Nanobody substitutions against a plasmid stabilization protein

The target is a plasmid stabilization protein from Pseudomonadota.

Target sequence: MPSYRIEIAKQAQKQLRRLPVRVQENIAEKIAILGINPVNPGLDIKRLVNNPLGEFRLRVGNYRVIFNRDDTIRIIQIILIGHRKLIYK

Starting nanobody, numbered sequentially along its chain: EVQLLESGGGEVQPGGSLRLSCAASGFTFSDYGMHWYRQAPGKQREWVSTIFDNGGTRYAESVKGRFTISRDNAKNTLYLQMSSLRAEDTAVYYCARFGNYNGGPDVWGQGTLVTVKP

Computed backbone of the complex, before any changes:
């Protein structure tokens, strides 16, 4: 599967910078894997239905990465990064 | 201060169309995602549509194919083009800003009433 370009929304960049450095590194590693192969079985991804935040959720420990994926132009946009207890439901 | 002001509501016949607007001020509009929500009488406020800072969109299943969310960053304005309107679309429609910390609405407009006459 061809790789995807990762775009990180301005709001997600702000959220990421506020996290502990170790968490930032873990999330960045998983996002890199997501860009190489968004169906990698090592990634914990769930499709979100009727959810205002985005199409997909990637789990990284206690954190959630909300993202959209456009397969036509091969872009993954990271929309929101936050702790599972703080993410809007 | 951050402010959102909706307009464009009114009465319409079933099958009709309306375009709602939401004028934003007090923040860098292009940096934020934006939502539309609605609240029918006696019901909880429900999500309608979201547009992200890159222009990508999402829709609730009940409005998909009938409503189009859009934005004009030069005018600091969010839009909702509603078509094929139905009685169940009757509600007060609110725009809201996509919150920095959890993605949920952190600022709300006052709402604009849309009435679809039976």
């Amino acid at each position: 599967m061809p790789s995807y370009r990762i775009e990180i929304a301005k709001q997600a960049q702000k959220q990421l910078r506020r996290l502990p450095v170790r968490v930032q590194e873990n999330i960045a590693e998983k996002i890199a894997i997501l860009g190489i192969n968004p169906v990698n079985p090592g990634l914990d991804i769930k499709r979100l239905v009727n959810n205002p935040l985005g199409e997909f959720r990637l789990r990284v420990g206690n954190y959630r990465v909300i993202f959209n994926r456009d397969d036509t132009i091969r872009i993954i946009q990271i929309i929101l990064i936050g702790h599972r207890k703080l993410i809007y439901k | 201060e951050v402010q959102l002001l909706e307009s464009g509501g009114g009465e319409v016949q079933p099958g009709g169309s309306l375009r709602l607007s939401c004028a934003a001020s007090g923040f860098t509009f292009s940096d934020y995602g934006m939502h539309w929500y609605r609240q029918a009488p006696g019901k909880q406020r429900e999500w309608v549509s979201t547009i992200f800072d890159n222009g990508g969109t999402r829709y609730a299943e009940s409005v998909k194919g009938r409503f189009t969310i859009s934005r004009d960053n030069a005018k600091n304005t969010l839009y909702l083009q509603m078509s094929s309107l139905r009685a169940e679309d009757t509600a007060v429609y609110y725009c809201a800003r996509f919150g920095n910390y959890n993605g949920g609405p952190d600022v709300w407009g006052q709402g604009t009433l849309v009435t679809v006459k039976p």

All structures and binding outcomes here are computed predictions, not measurements.

1. What do N102T and G104I do together in the binder's CDR3 loop? Prediction: The pair is computed to be highly unfavorable. N102 originally rests against target I87 and Y88, while G104 grazes target L53 and Y88. The variant cannot be placed reliably on the target, so contacts cannot say which substitution is responsible. The starting design remains the baseline.

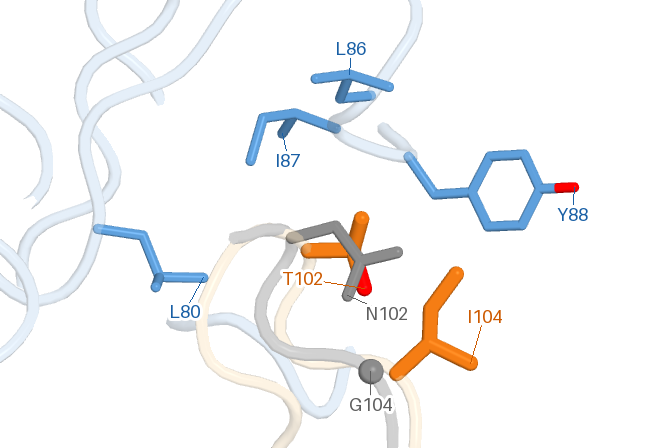
N102T and G104I, with old side chains in gray, new ones in orange, and target L80, L86, I87 and Y88 in blue. Dashes in these pictures mark polar contacts in a single prediction; the text counts only contacts that most of the models share.

2. How does F98E fare in CDR3? Prediction: The modelled interaction gets much weaker. F98 lies against target L53 and I79, and with glutamate no dependable binding geometry emerges. Burying a charge against these hydrophobic side chains is probably costly.

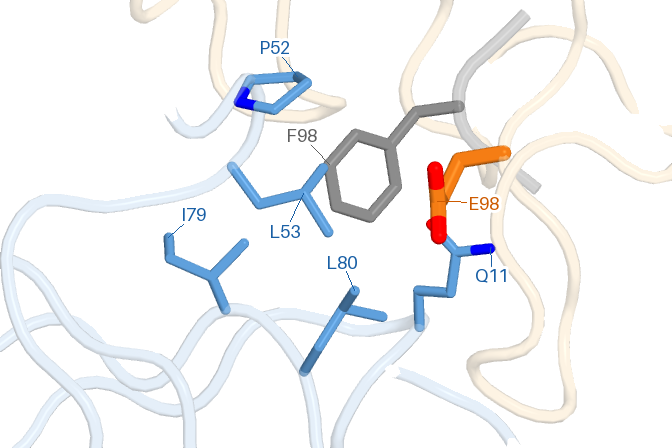
F98E with target Q11, P52, L53, I79 and L80.

3. What about N102T alone? Prediction: It ranks worse. Threonine keeps the backbone hydrogen bond with target Y88, but trades packing against target I87 and Y88 for L86. Binder P105 also leaves target Y88. The penalty is smaller than in variant 1, suggesting that G104I adds harm there.

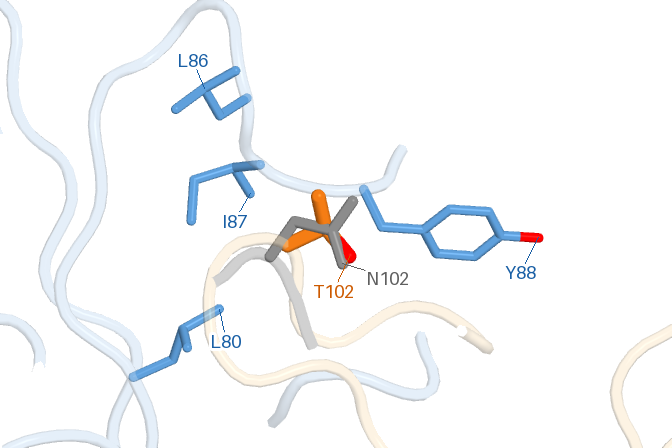
N102T with target L80, L86, I87 and Y88.

4. What happens when F98I and G103L are combined in CDR3? Prediction: The modelled interaction gets much stronger. I98 keeps the backbone hydrogen bond to target Q11, and its packing shifts from target L53 and I79 to Q11 and L80. Where G103 only skims the surface, L103 nestles against target L53, I66, L80 and G82. Covering this hydrophobic patch plausibly helps, although neither substitution is tested alone. Both enter the baseline.

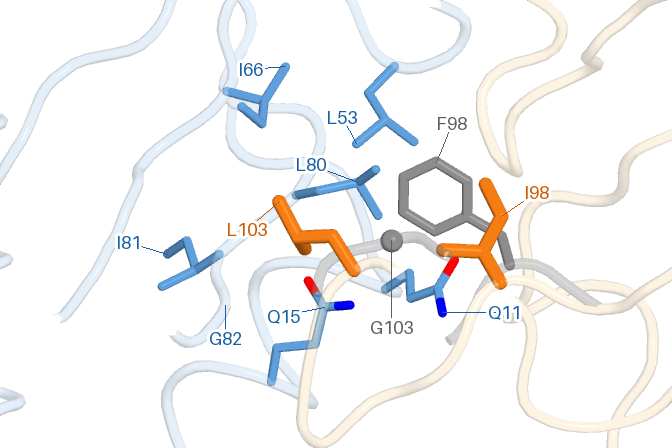
F98I and G103L with target Q11, L53, I66, L80 and G82, the old binder laid onto the new pose.

5. How does this baseline respond to N102D? Prediction: The substitution is computed to be unfavorable. N102 now only brushes target H83 and K85, and aspartate is similarly loose near target L80 and L86. Binder N100 also loses its packing against target Q15. The new charge may lack a partner in this loop arrangement.

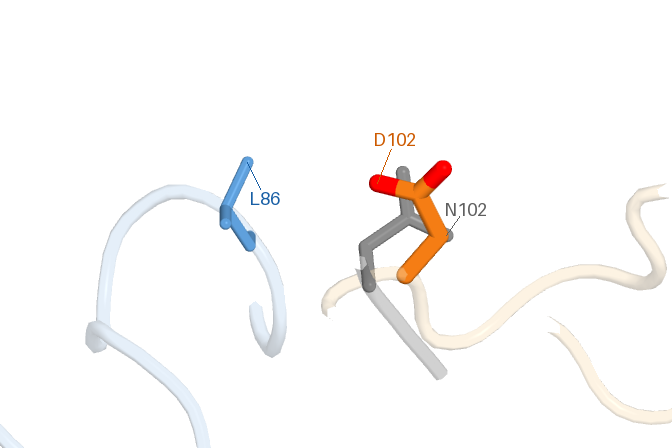
N102D with target L86, the old binder laid onto the new pose.

6. What does Y32L do in CDR1? Prediction: The variant ranks worse. Either side chain leans against target Q11, so the local contacts do not explain the difference. Farther away, binder Y101 loses a hydrogen bond to target R18, while binder L103 gains contact with target I87.

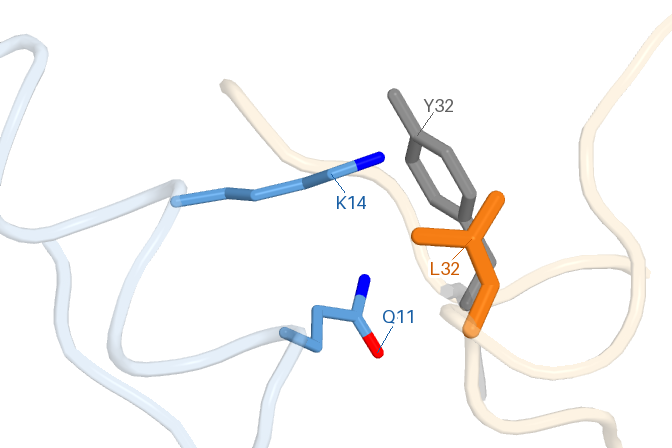
Y32L with target Q11 and K14.

7. What follows from pairing R58N in CDR2 with L103D? Prediction: The combination is predicted to be very harmful. R58 hydrogen-bonds to the target backbone at N51 and G54, and L103 covers the hydrophobic patch. The variant yields no trustworthy complex. Asparagine may be too short and aspartate too polar, but their effects cannot be separated.

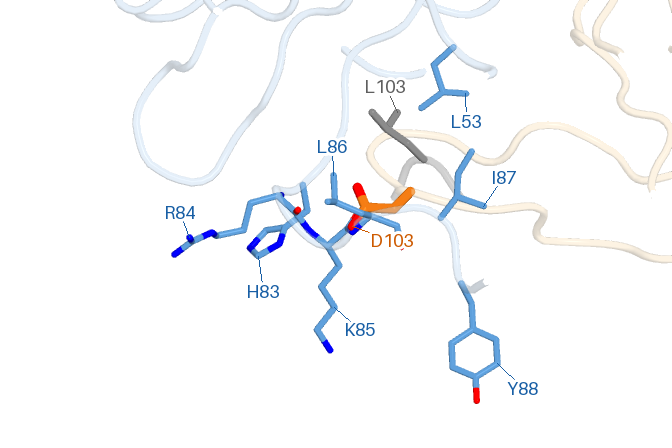
L103D with target L53 and H83 through Y88, the variant laid onto the earlier design's pose.

8. How does G104S affect CDR3? Prediction: It is computed to be favorable. Glycine grazes target I87 and serine grazes target L86, so direct contact explains little. Nearby, binder Y101 gives up its bond to target R18 and settles against target H83, while the backbone of binder N102 gains a hydrogen bond to target R64. Serine may encourage a better-fitting loop shape, and it joins the baseline.

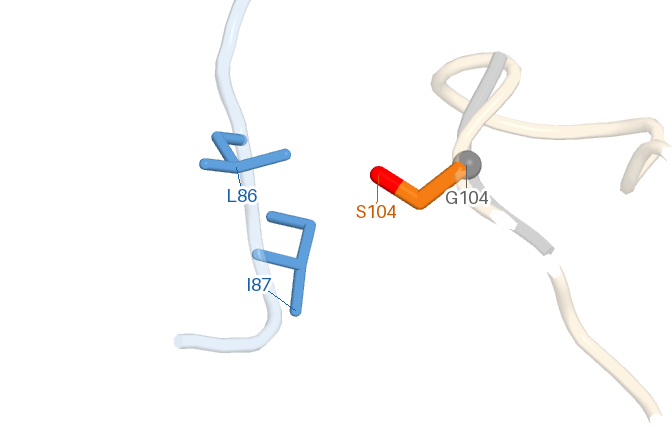
G104S with target L86 and I87.

9. What comes of adding a methyl group to CDR1 through G33A? Prediction: The variant ranks far worse. The backbone hydrogen bond to target Q11 survives, but binder N100 loses its bond to target Q15, and binder Y101 moves from target H83 back to R18. Even a small side chain here seems to disturb how CDR3 sits.

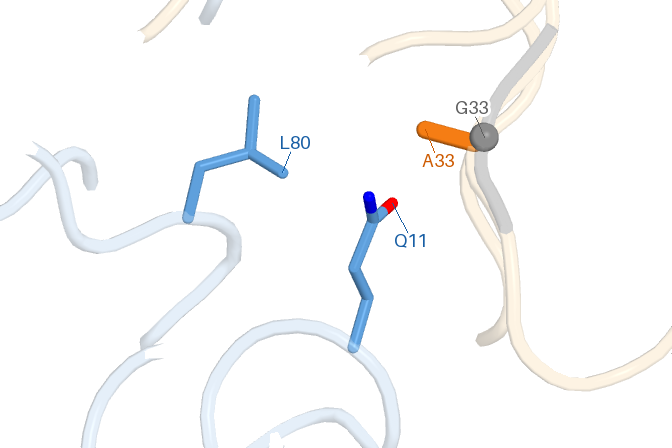
G33A with target Q11 and L80.

10. And G99L, at a glycine within CDR3? Prediction: The modelled interaction gets far weaker. The G99 backbone hydrogen-bonds to Q15 in the target's helix, whereas the leucine variant has no reliable placement. The loop may need the compactness or backbone angles that glycine allows.

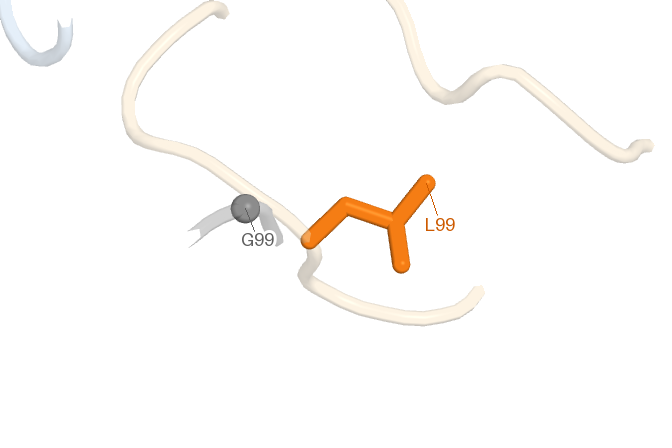
G99L, with no target residue close enough to be drawn.

11. What is the effect of L103Q? Prediction: It is computed to be strongly unfavorable. Glutamine still reaches target L53, L80 and G82 but loses I66, and binder N100 loses its hydrogen bond to target Q15. A polar amide is probably a poor match for this greasy surface, which supports a role for leucine in variant 4.

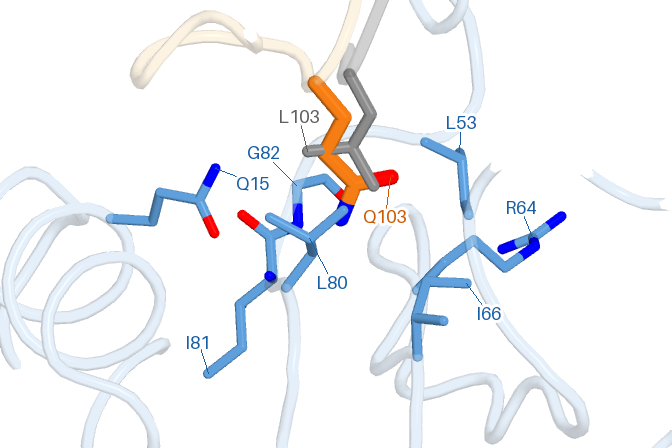
L103Q with target Q15, L53, I66, L80 and G82.

12. What does N102D do with S104 in place? Prediction: This time it is predicted to be helpful. Both residues bond to target R64 through their backbone. Asparagine also bonds to the backbone of target K85 and contacts L86, whereas aspartate lies against K85, whose positive charge may complement it. Binder I98 regains packing against target Q11. Only G104S distinguishes this background from that of variant 5, so a neighbor can reverse a substitution's predicted effect. D102 enters the baseline.

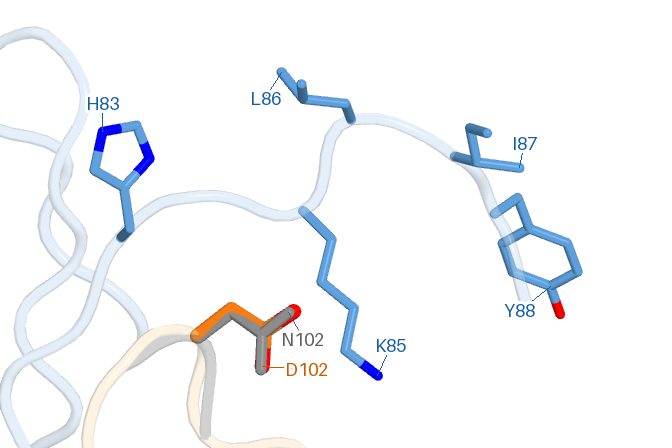
N102D with target H83, K85, L86, I87 and Y88.

13. What if D102K reverses that charge? Prediction: The modelled interaction gets much weaker. Lysine contacts target L86 in place of R64 and K85. Binder L103 gains a backbone bond with target L86, but binder Y101 leaves target H83 and binder N100 loses its bond to target Q15. Repulsion from the target's basic residues may displace the loop.

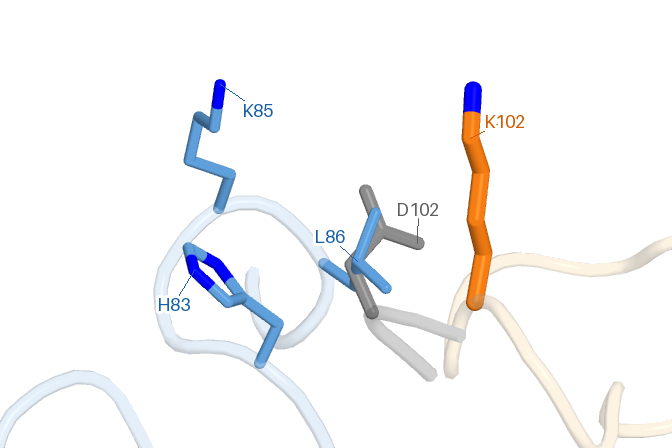
D102K with target H83, K85 and L86.

14. How does N100E fare beside the target's helix? Prediction: It ranks worse. In CDR3, N100 hydrogen-bonds to target Q11 and Q15, while glutamate makes only glancing contact with target Q15 and R18. A nearby opposite charge apparently does not make up for well-placed amide bonds.

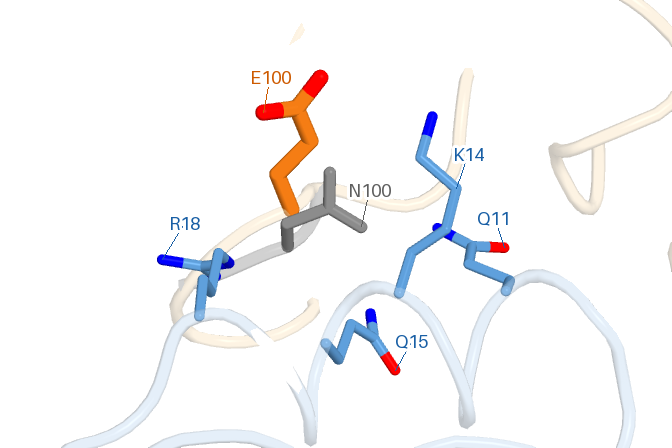
N100E with target Q11, K14, Q15 and R18.

15. What happens when S104W introduces an aromatic side chain? Prediction: The substitution is predicted to be harmful. In the current baseline, S104 hydrogen-bonds to target K85. Tryptophan finds no lasting contact with the target, so it appears to give up that bond without compensation.

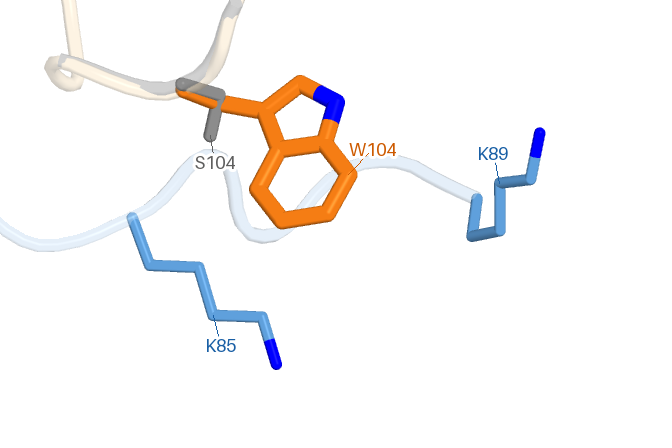
S104W with target K85 and K89.

16. How do G99E and L103M perform together? Prediction: They rank far worse. In the baseline, G99 bonds to target Q15, and L103 fits against target L53, I66, L80, I81 and G82. No convincing arrangement is found for the variant. Methionine remains hydrophobic and variant 10 casts suspicion on replacing G99, but neither substitution is isolated here.

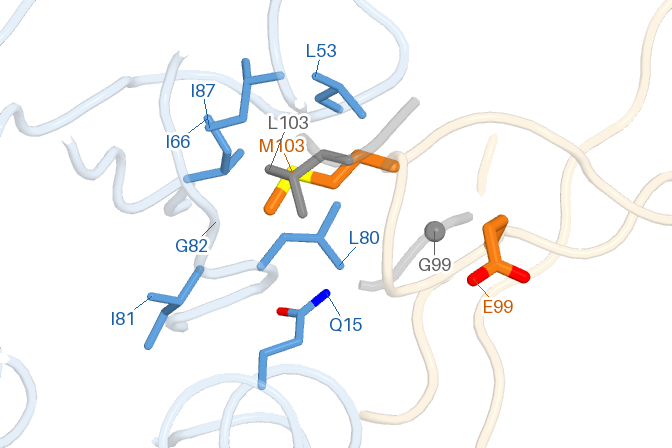
G99E and L103M with target Q15, L53, I66, L80, I81 and G82.

17. What does a small, neutral side chain do in D102S? Prediction: It is computed to be very unfavorable. Serine loses the backbone bond to target R64 and only skims target H83, K85 and L86. Binder N100 loses its bond to target Q15, and binder Y101 its packing against H83. As with lysine, removing the acid seems to loosen this arrangement of the loop.

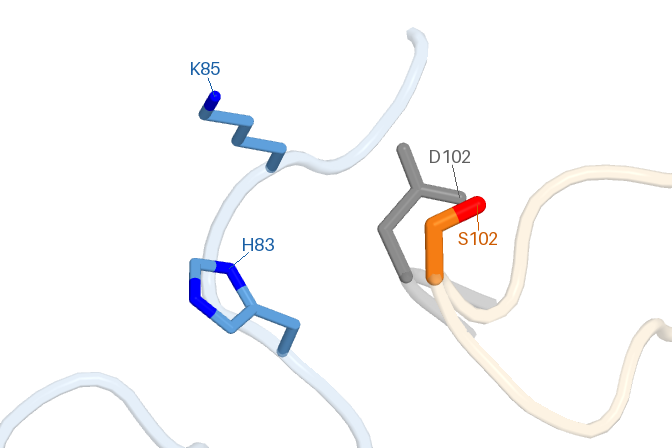
D102S with target H83 and K85.

18. What is the result of N100V? Prediction: The modelled interaction becomes far weaker. Valine rests against target R18, but its nonpolar side chain cannot reproduce asparagine's hydrogen bonds to target Q11 and Q15. Together with N100E, this suggests that the site prefers a short, neutral amide.

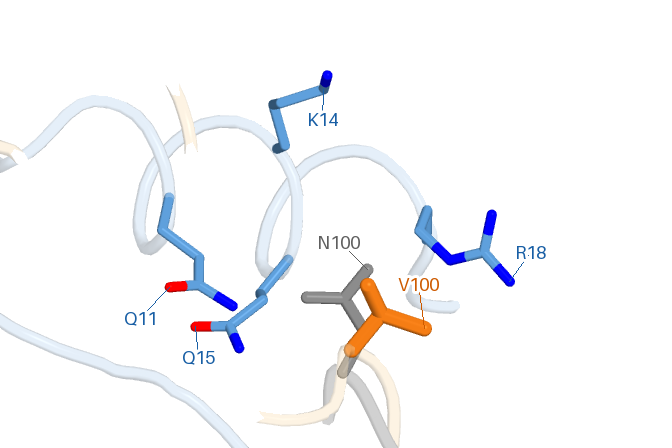
N100V with target Q11, K14, Q15 and R18.

19. How does S104Y, with its hydroxyl on a ring, compare? Prediction: It ranks worse. The hydrogen bond to target K85 disappears, and tyrosine, like tryptophan, makes no persistent target contact. The hydroxyl probably needs to sit close to the binder's backbone.

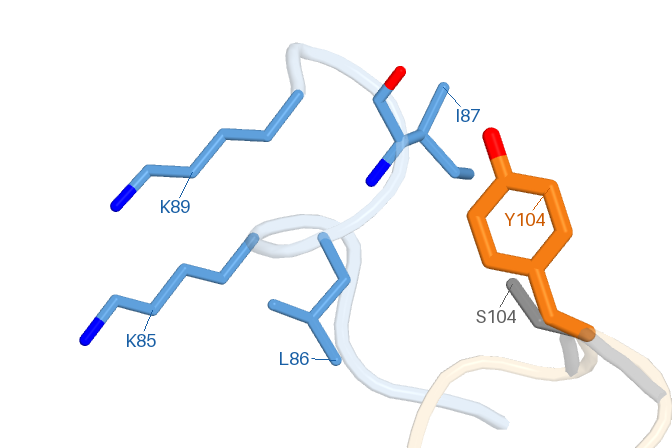
S104Y with target K85, L86, I87 and K89.

The best design overall is variant 12, which carries F98I, N102D, G103L and S104 from G104S. It ranks far better than the start, and its interface is modelled with confidence.

Final sequence: EVQLLESGGGEVQPGGSLRLSCAASGFTFSDYGMHWYRQAPGKQREWVSTIFDNGGTRYAESVKGRFTISRDNAKNTLYLQMSSLRAEDTAVYYCARIGNYDLSPDVWGQGTLVTVKP

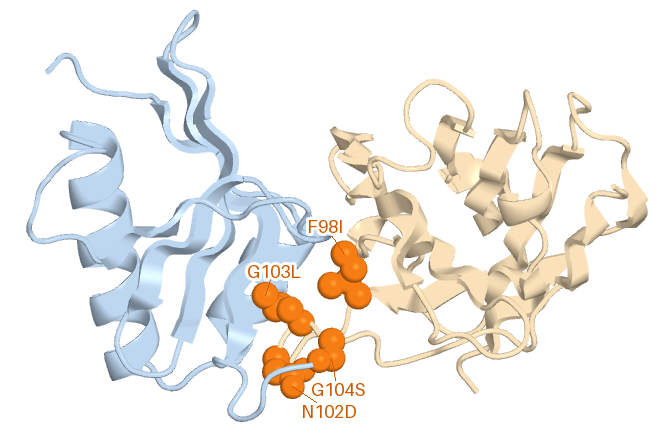
The whole final complex, with the target pale blue, the binder pale orange, and side chains that differ from the start as orange spheres.

Against this target, the predictions favor a CDR3 that combines hydrophobic packing with short polar side chains. Binder L103 covers the patch around target L53, I66 and L80, with binder I98 also against L80. Around them, the preferred binder residues are asparagine at 100 for target Q11 and Q15, and aspartate at 102 with serine at 104 for target K85. The aspartate is favored only once that serine is present. Binder Y101 pairs with target H83, and the backbone of binder D102 bonds to target R64.

The modelled interface also rests on binder Y32 and G33 at target Q11, where the predictions prefer tyrosine to leucine and glycine to alanine. Binder W47, T50, F52 and R58 hold the target loop from N51 to G54, and binder D53 meets target A9 and K10, although none of these is varied alone.

The predictions argue against replacing the binder's glycines at 33 and 99, putting charge at 98 or polarity at 103, exchanging the amide at 100, placing a positive charge at 102, or adding a large aromatic at 104.